Scientist: The target is a STAS domain-containing protein from Polynucleobacter, possibly just one domain of it: MPYTLPSTLTQQNALAVEADGLRDLAKLERVDCAALSDFDSSALAVLIAWQKKLRQVQRELILVSPPPKLCVLAQVYGVAELLGTPAA

The starting binder is a nanobody: QVQLQESGGGLVQPGGSLRLSCAASGRISSSDYMSWFRQAPGKEREFVATADYDGSSTFYADSVQGRFTVSRDNAKNTVYLQMNSLKPEDTAVYYCAILRVLSSTSLREYWGQGTQVTVSS

How does it sit?

Colleague: The structures and binding outcomes here are all computed, not measured. Numbering is sequential along each chain, with no antibody scheme.

The nanobody lies against a target helix. Its Tyr33, in CDR1, rests on target Lys69 and Val72, while framework Phe37 and Phe47 cover target Val76. In CDR2, Ser57 hydrogen-bonds to target Lys69, and Phe59 meets target Asp40 and Leu73. CDR3 puts Leu99 against target Val72 and Gln75, Val101 against target Pro68, and Leu107 against target Gln75, Pro86 and Ala87. Its Glu109 hydrogen-bonds to target Gln75 and touches target Ala88.

Scientist: The first round combines Tyr33Trp and Ser106Phe. What happens?

Colleague: The pair is predicted to weaken binding greatly. Binder Tyr33 lies on target Lys69 and Val72, and Ser106 in CDR3 only grazes target Pro86. Both edits add bulk, but the variant has no reliable pose, and neither can be singled out. The starting design remains the template, meaning the best so far, on which each round builds.

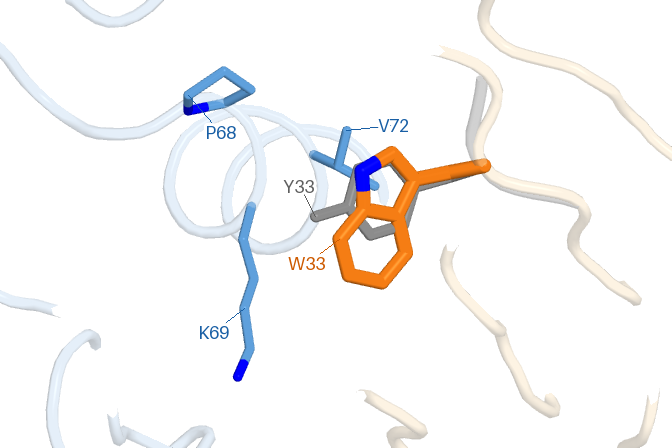
Tyr33Trp is laid onto the earlier pose, with the old side chain gray, the new one orange, and target Pro68, Lys69 and Val72 blue. Only one of the repeated predictions is pictured each time, with dashes for its possible hydrogen bonds; the text follows the consensus of the predictions, so the two can differ.

Scientist: What about Ser104Asp, in CDR3?

Colleague: It ranks far worse. The serine only brushes target Pro86, and the aspartate variant cannot be placed with confidence. A charge may be costly beside a nonpolar proline, or the loop may need serine for its shape. So faint a contact explains little.

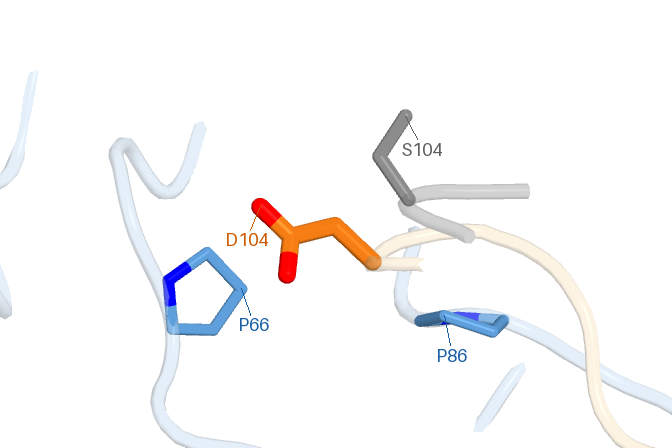
Ser104Asp is overlaid on the earlier pose near target Pro66 and Pro86.

Scientist: And Leu99Ser, in the same loop?

Colleague: Computed binding goes down sharply. Leucine lies against target Val72 and Gln75, and with serine no convincing complex emerges. A short polar side chain probably cannot shield the valine from water as leucine does.

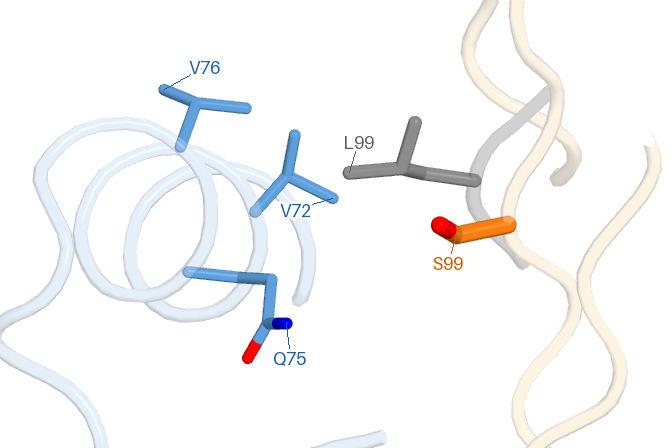
Leu99Ser is set on the earlier pose beside target Val72, Gln75 and Val76.

Scientist: How does Ser57Asp do in CDR2?

Colleague: It ranks about the same, so the template stays. Serine's hydrogen bond to target Lys69 becomes a salt bridge, with packing against that lysine. Opposite charges attract, but both must shed some water to pair, which may cancel the gain here.

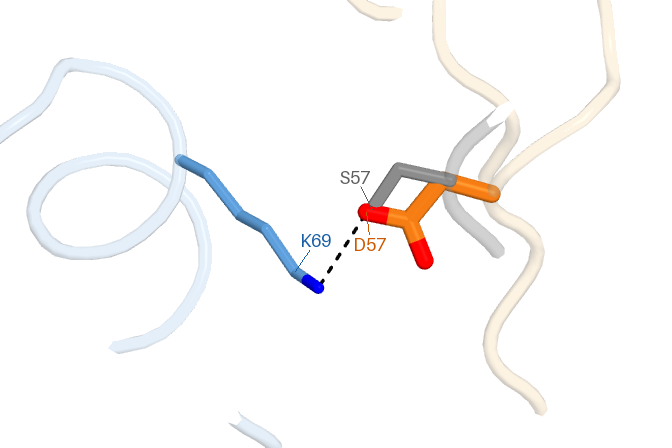
Ser57Asp is shown with target Lys69.

Scientist: What does Glu109Ser do?

Colleague: It is expected to help, and it enters the template. This CDR3 glutamate hydrogen-bonds to target Gln75 and rests on target Ala88, whereas serine hardly reaches the alanine. Binder Leu107 shifts from target Ala87 to Ala88, and binder Leu99 loses its packing against target Gln75. Those contacts don't readily explain a gain. Perhaps holding a charged glutamate there costs more than its hydrogen bond repays.

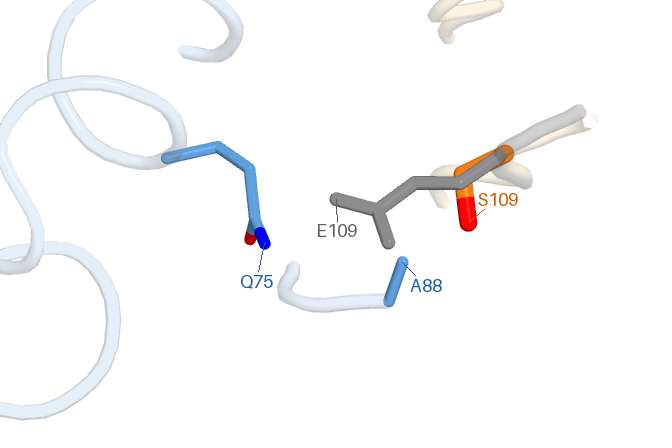
Glu109Ser appears beside target Gln75 and Ala88.

Scientist: How does Leu99Ser fare on this template?

Colleague: It again ranks far worse. The leucine now packs only against target Val72, yet replacing it still leaves no dependable pose. That suggests hydrophobic bulk matters here, either to cover the valine or to support CDR3.

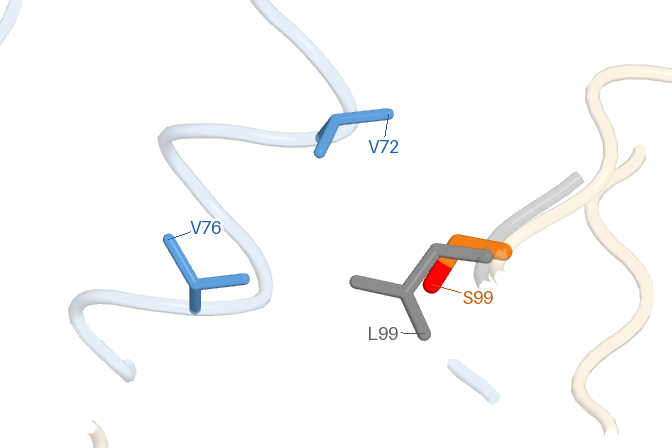
Leu99Ser is superimposed on the earlier pose by target Val72 and Val76.

Scientist: Back in CDR1, what about Tyr33Val?

Colleague: That is predicted to weaken binding severely. Tyrosine's ring spans target Lys69 and Val72, while the valine variant's placement is uncertain. Valine is hydrophobic, but probably too short to cover both the lysine's carbon chain and the target valine.

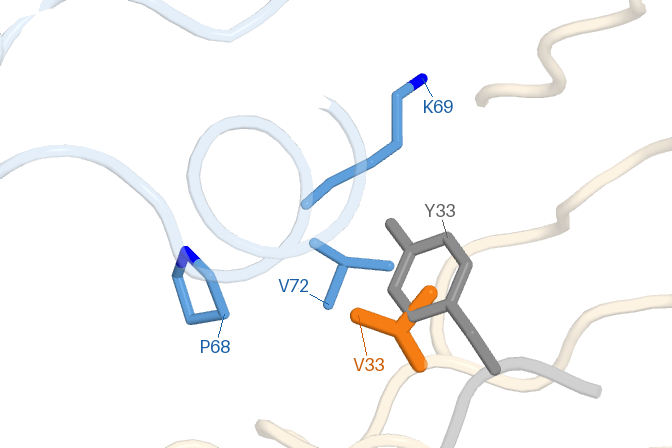
Tyr33Val is drawn with target Pro68, Lys69 and Val72.

Scientist: And Ser57Asn together with Ser104Leu?

Colleague: Computed binding goes far down. In the template, binder Ser57 now just skims target Lys69, and asparagine adds packing and a hydrogen bond there. Binder Ser104 grazes target Pro86, while leucine settles on target Pro66. Added contacts don't explain the loss. The earlier aspartate result casts suspicion on binder position 104, but this round cannot separate the edits.

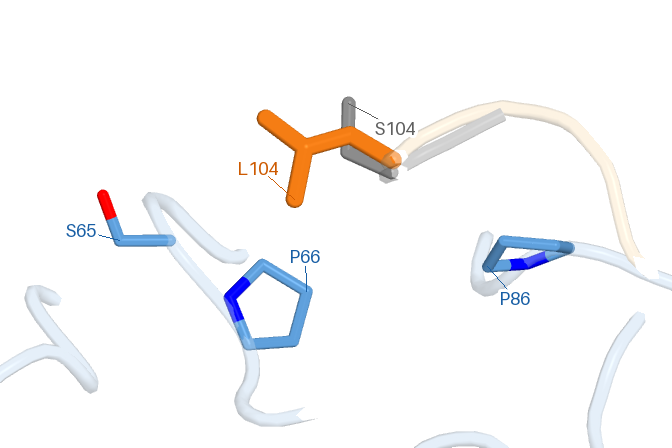
Ser104Leu is shown among target Ser65, Pro66 and Pro86.

Scientist: What happens with Ser104Tyr alone?

Colleague: It is expected to hurt badly. Serine's faint touch on target Pro86 gives way to a complex with no trustworthy arrangement. Since charged and aromatic replacements both fare poorly alone, I infer that CDR3 needs a small, neutral residue here to keep its shape.

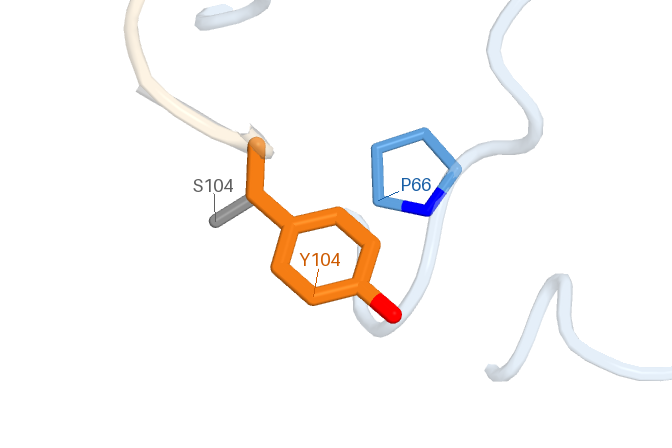
Ser104Tyr appears near target Pro66.

Scientist: And Tyr33Trp by itself?

Colleague: It is predicted to strengthen binding greatly, and it joins Glu109Ser in the template. Tryptophan meets the same target residues as tyrosine, Lys69 and Val72, but its larger ring system plausibly covers their nonpolar surfaces more fully. The first round's loss may therefore come from Ser106Phe, although that variant also still has binder Glu109.

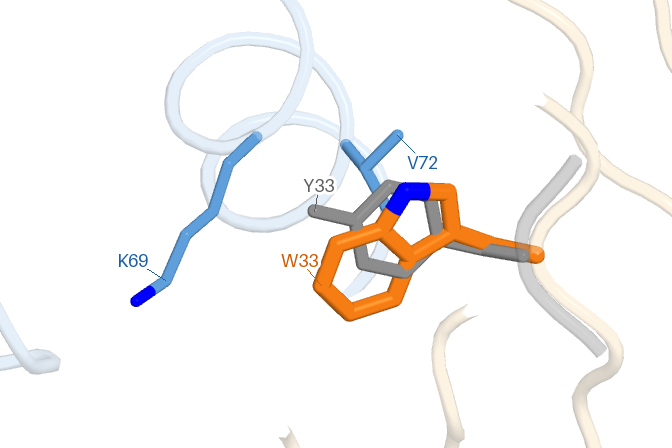
Tyr33Trp is pictured against target Lys69 and Val72.

Scientist: What comes of Thr50Glu with Ser106Asn?

Colleague: Together they rank far worse. Thr50 in CDR2 scarcely reaches target Val76, binder Ser106 scarcely reaches target Pro86, and the variant has no clear binding position. Glutamate may bring an unpaired charge to the hydrophobic patch around that valine, though the asparagine could contribute too.

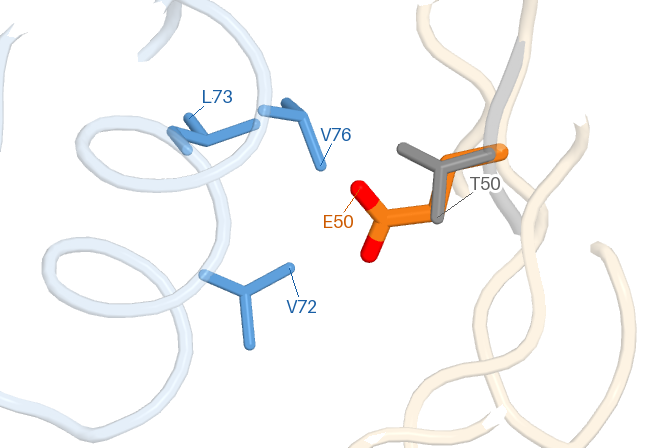
Thr50Glu is laid onto the earlier pose facing target Val72, Leu73 and Val76.

Scientist: Suppose Ser57Asp comes with Thr58Ile?

Colleague: Computed binding goes up, and both edits are carried forward. Where serine only brushes target Lys69, aspartate packs against it and forms a salt bridge. Binder position 58 makes no lasting target contact as either residue. Ser57Asp alone is neutral on the starting design, so the gain could reflect the isoleucine, the changed template, or their combination with the charge pair.

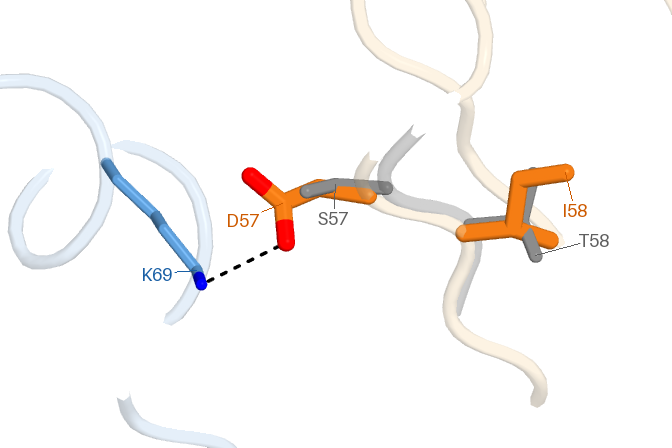
Ser57Asp and Thr58Ile are shown with target Lys69.

Scientist: In CDR3, how about Leu107Arg and Ser109Tyr?

Colleague: They are expected to hurt a great deal. Binder Leu107 nestles against target Gln75, Pro86 and Ala88, with binder Ser109 just reaching that alanine. After the edits, the pose is unreliable. Arginine may put charge on a mostly nonpolar surface, and tyrosine may crowd it; either could be responsible.

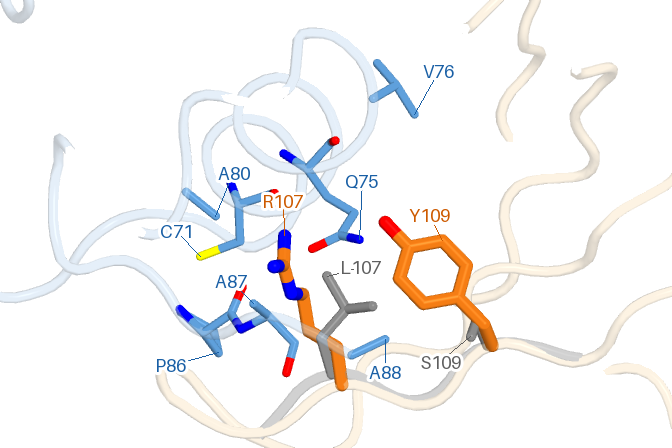
Leu107Arg and Ser109Tyr are overlaid on the earlier pose near target Gln75, Pro86, Ala87 and Ala88.

Scientist: What does Leu99Ile change?

Colleague: Computed binding holds about level, and the template keeps leucine. By now that leucine only lightly touches target Val72, Gln75 and Val76. Isoleucine packs against the first two, and binder Leu107 gains contact with target Val72. Set beside the serine results, this suggests that either hydrophobic shape suffices.

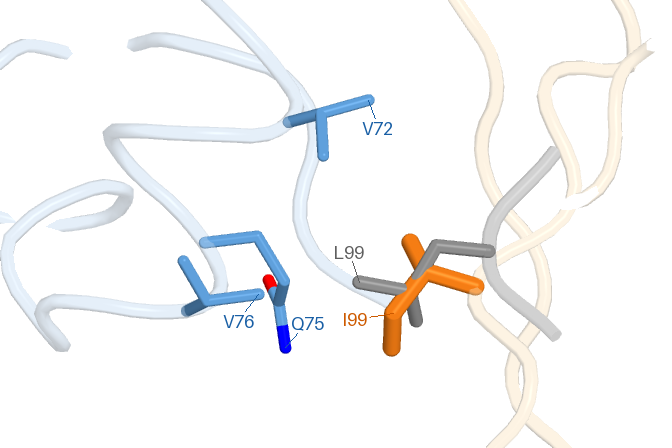
Leu99Ile is drawn beside target Val72, Gln75 and Val76.

Scientist: And Asp57Thr?

Colleague: It is predicted to weaken binding markedly. Threonine still leans on target Lys69 but cannot form the salt bridge, and binder Phe59 loses contact with target Asp40. Aspartate thus seems important in this template. Charge may not be the whole reason, since serine does as well in the starting design; threonine's branching might also disturb CDR2.

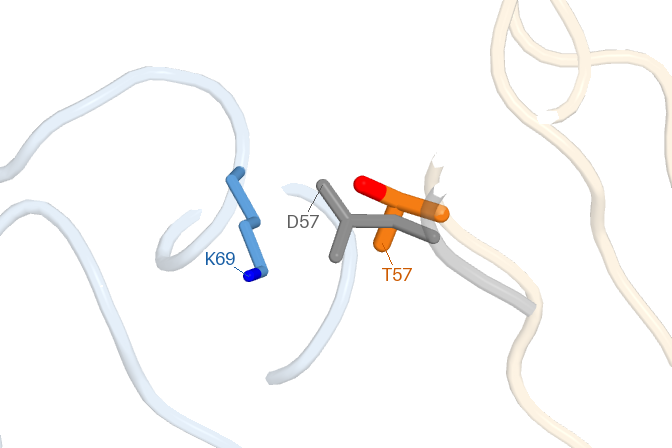
Asp57Thr appears next to target Lys69.

Scientist: Where does Ser106Ile land?

Colleague: It ranks about even with the template and isn't kept. Isoleucine, like serine, merely skims target Pro86. This CDR3 position seems to sit at the rim, where the extra hydrophobic surface finds little to cover.

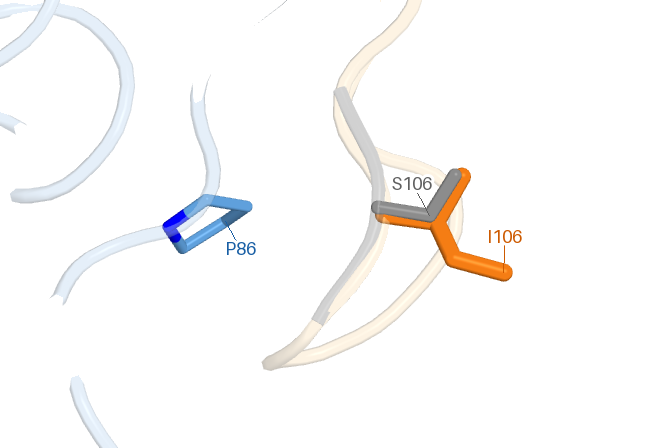
Ser106Ile is pictured near target Pro86.

Scientist: What about Phe59Tyr, in CDR2?

Colleague: Predicted binding is essentially unchanged, so phenylalanine stays. Both rings lie against target Asp40, Lys69 and Leu73. Tyrosine adds hydrogen bonds to target Lys69 and the backbone of target Phe39, but these may simply replace bonds the same groups would make with water.

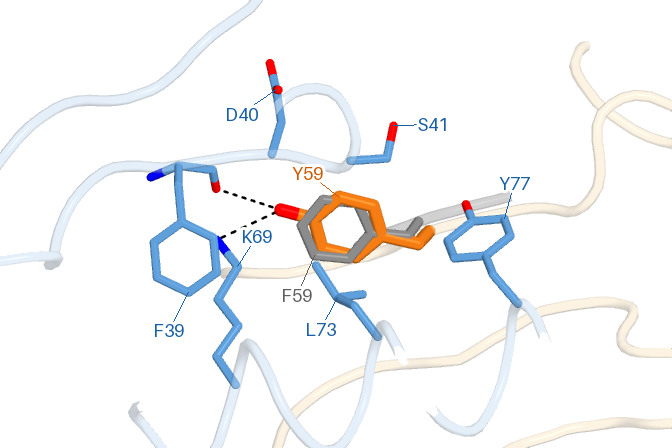
Phe59Tyr is shown among target Phe39, Asp40, Lys69 and Leu73.

Scientist: How do Trp33Asn and Asp57Gln fare together?

Colleague: Computed binding goes down steeply. Binder Trp33 covers target Lys69 and Val72, binder Asp57 pairs with that lysine, and without them no credible pose appears. Losing either the ring or the charge could be enough, judging from the single edits at these positions.

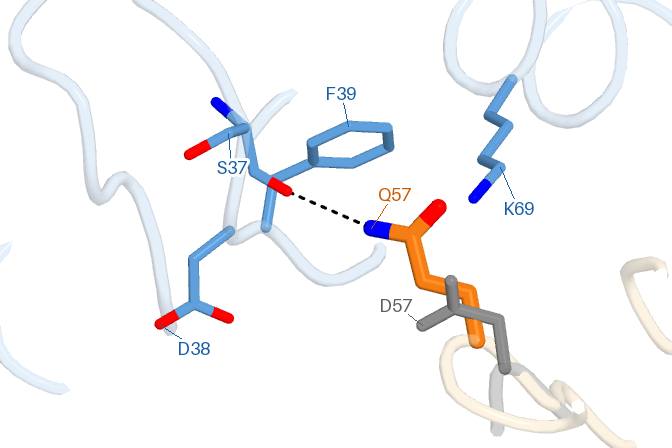
Asp57Gln is drawn with target Ser37, Asp38, Phe39 and Lys69.

Scientist: And Phe59Asn?

Colleague: It ranks much worse. Phenylalanine reaches target Asp40, Lys69 and Leu73, while asparagine keeps only the leucine. Binder Leu99 gains packing against target Gln75, apparently without making up the difference. Since tyrosine is tolerated, the aromatic ring is probably what this position needs.

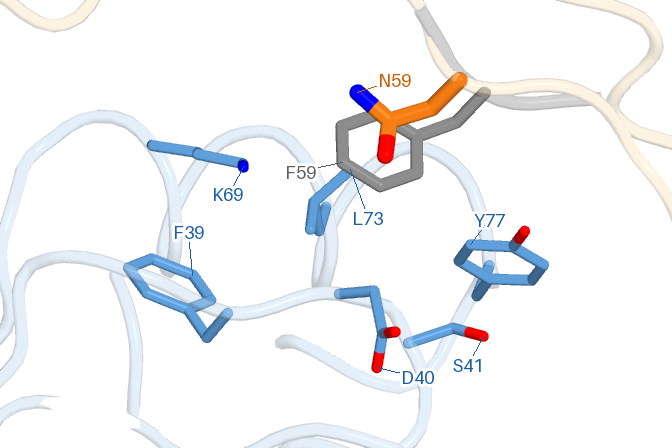
Phe59Asn appears among target Asp40, Lys69, Leu73 and Tyr77.

Scientist: Which design comes out best overall?

Colleague: The template carrying Tyr33Trp, Ser57Asp, Thr58Ile and Glu109Ser. It ranks far better than the start, and its interface is predicted with confidence. Its sequence is: QVQLQESGGGLVQPGGSLRLSCAASGRISSSDWMSWFRQAPGKEREFVATADYDGSDIFYADSVQGRFTVSRDNAKNTVYLQMNSLKPEDTAVYYCAILRVLSSTSLRSYWGQGTQVTVSS

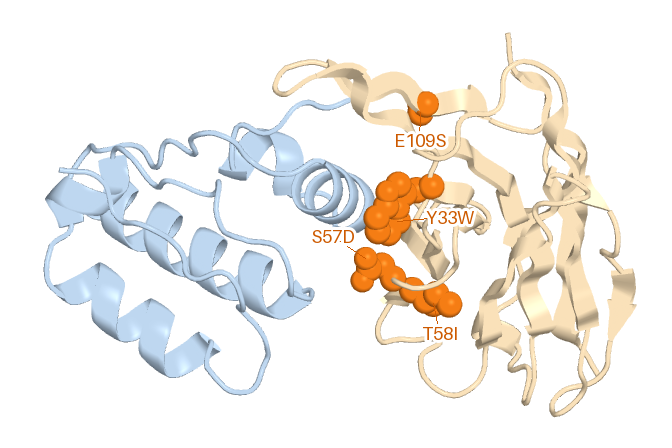
The whole final complex has the target in pale blue and the binder in pale orange, with side chains that differ from the start as orange spheres.

Scientist: So what does this target want from a binder?

Colleague: The predictions favor broad aromatic cover along its helix. Tryptophan does best of the residues tried at binder position 33, over target Lys69 and Val72. Binder position 59 takes phenylalanine or tyrosine against target Asp40, Lys69 and Leu73. In the final setting, aspartate is favored at binder position 57, where it pairs with that same lysine. Binder Ile58 comes along with it, but its own contribution is unknown.

In CDR3, the predictions favor leucine or isoleucine at 99, serine at 104, and serine over glutamate at 109. Binder Leu107 covers target Gln75, Pro86 and Ala88, though it is never edited alone.

Other modelled contacts go untested. Binder Phe37 and Phe47 sit on target Val76, with Phe47 also meeting target Tyr77. Binder Tyr60 makes a backbone hydrogen bond to that tyrosine, and binder Val101 rests on target Pro68.

Scientist: And what should a designer avoid?

Colleague: The predictions argue against shrinking the binder's rings at 33 and 59, putting a small polar residue at 99, or swapping Asp57 for threonine. They also disfavor enlarging binder Ser104, however little it touches. New charges at binder positions 50 and 107 look risky, though that evidence comes from paired edits. Extra hydrogen bonds alone are not expected to help: what the predictions favor is well-covered nonpolar surface, with an acidic partner beside target Lys69.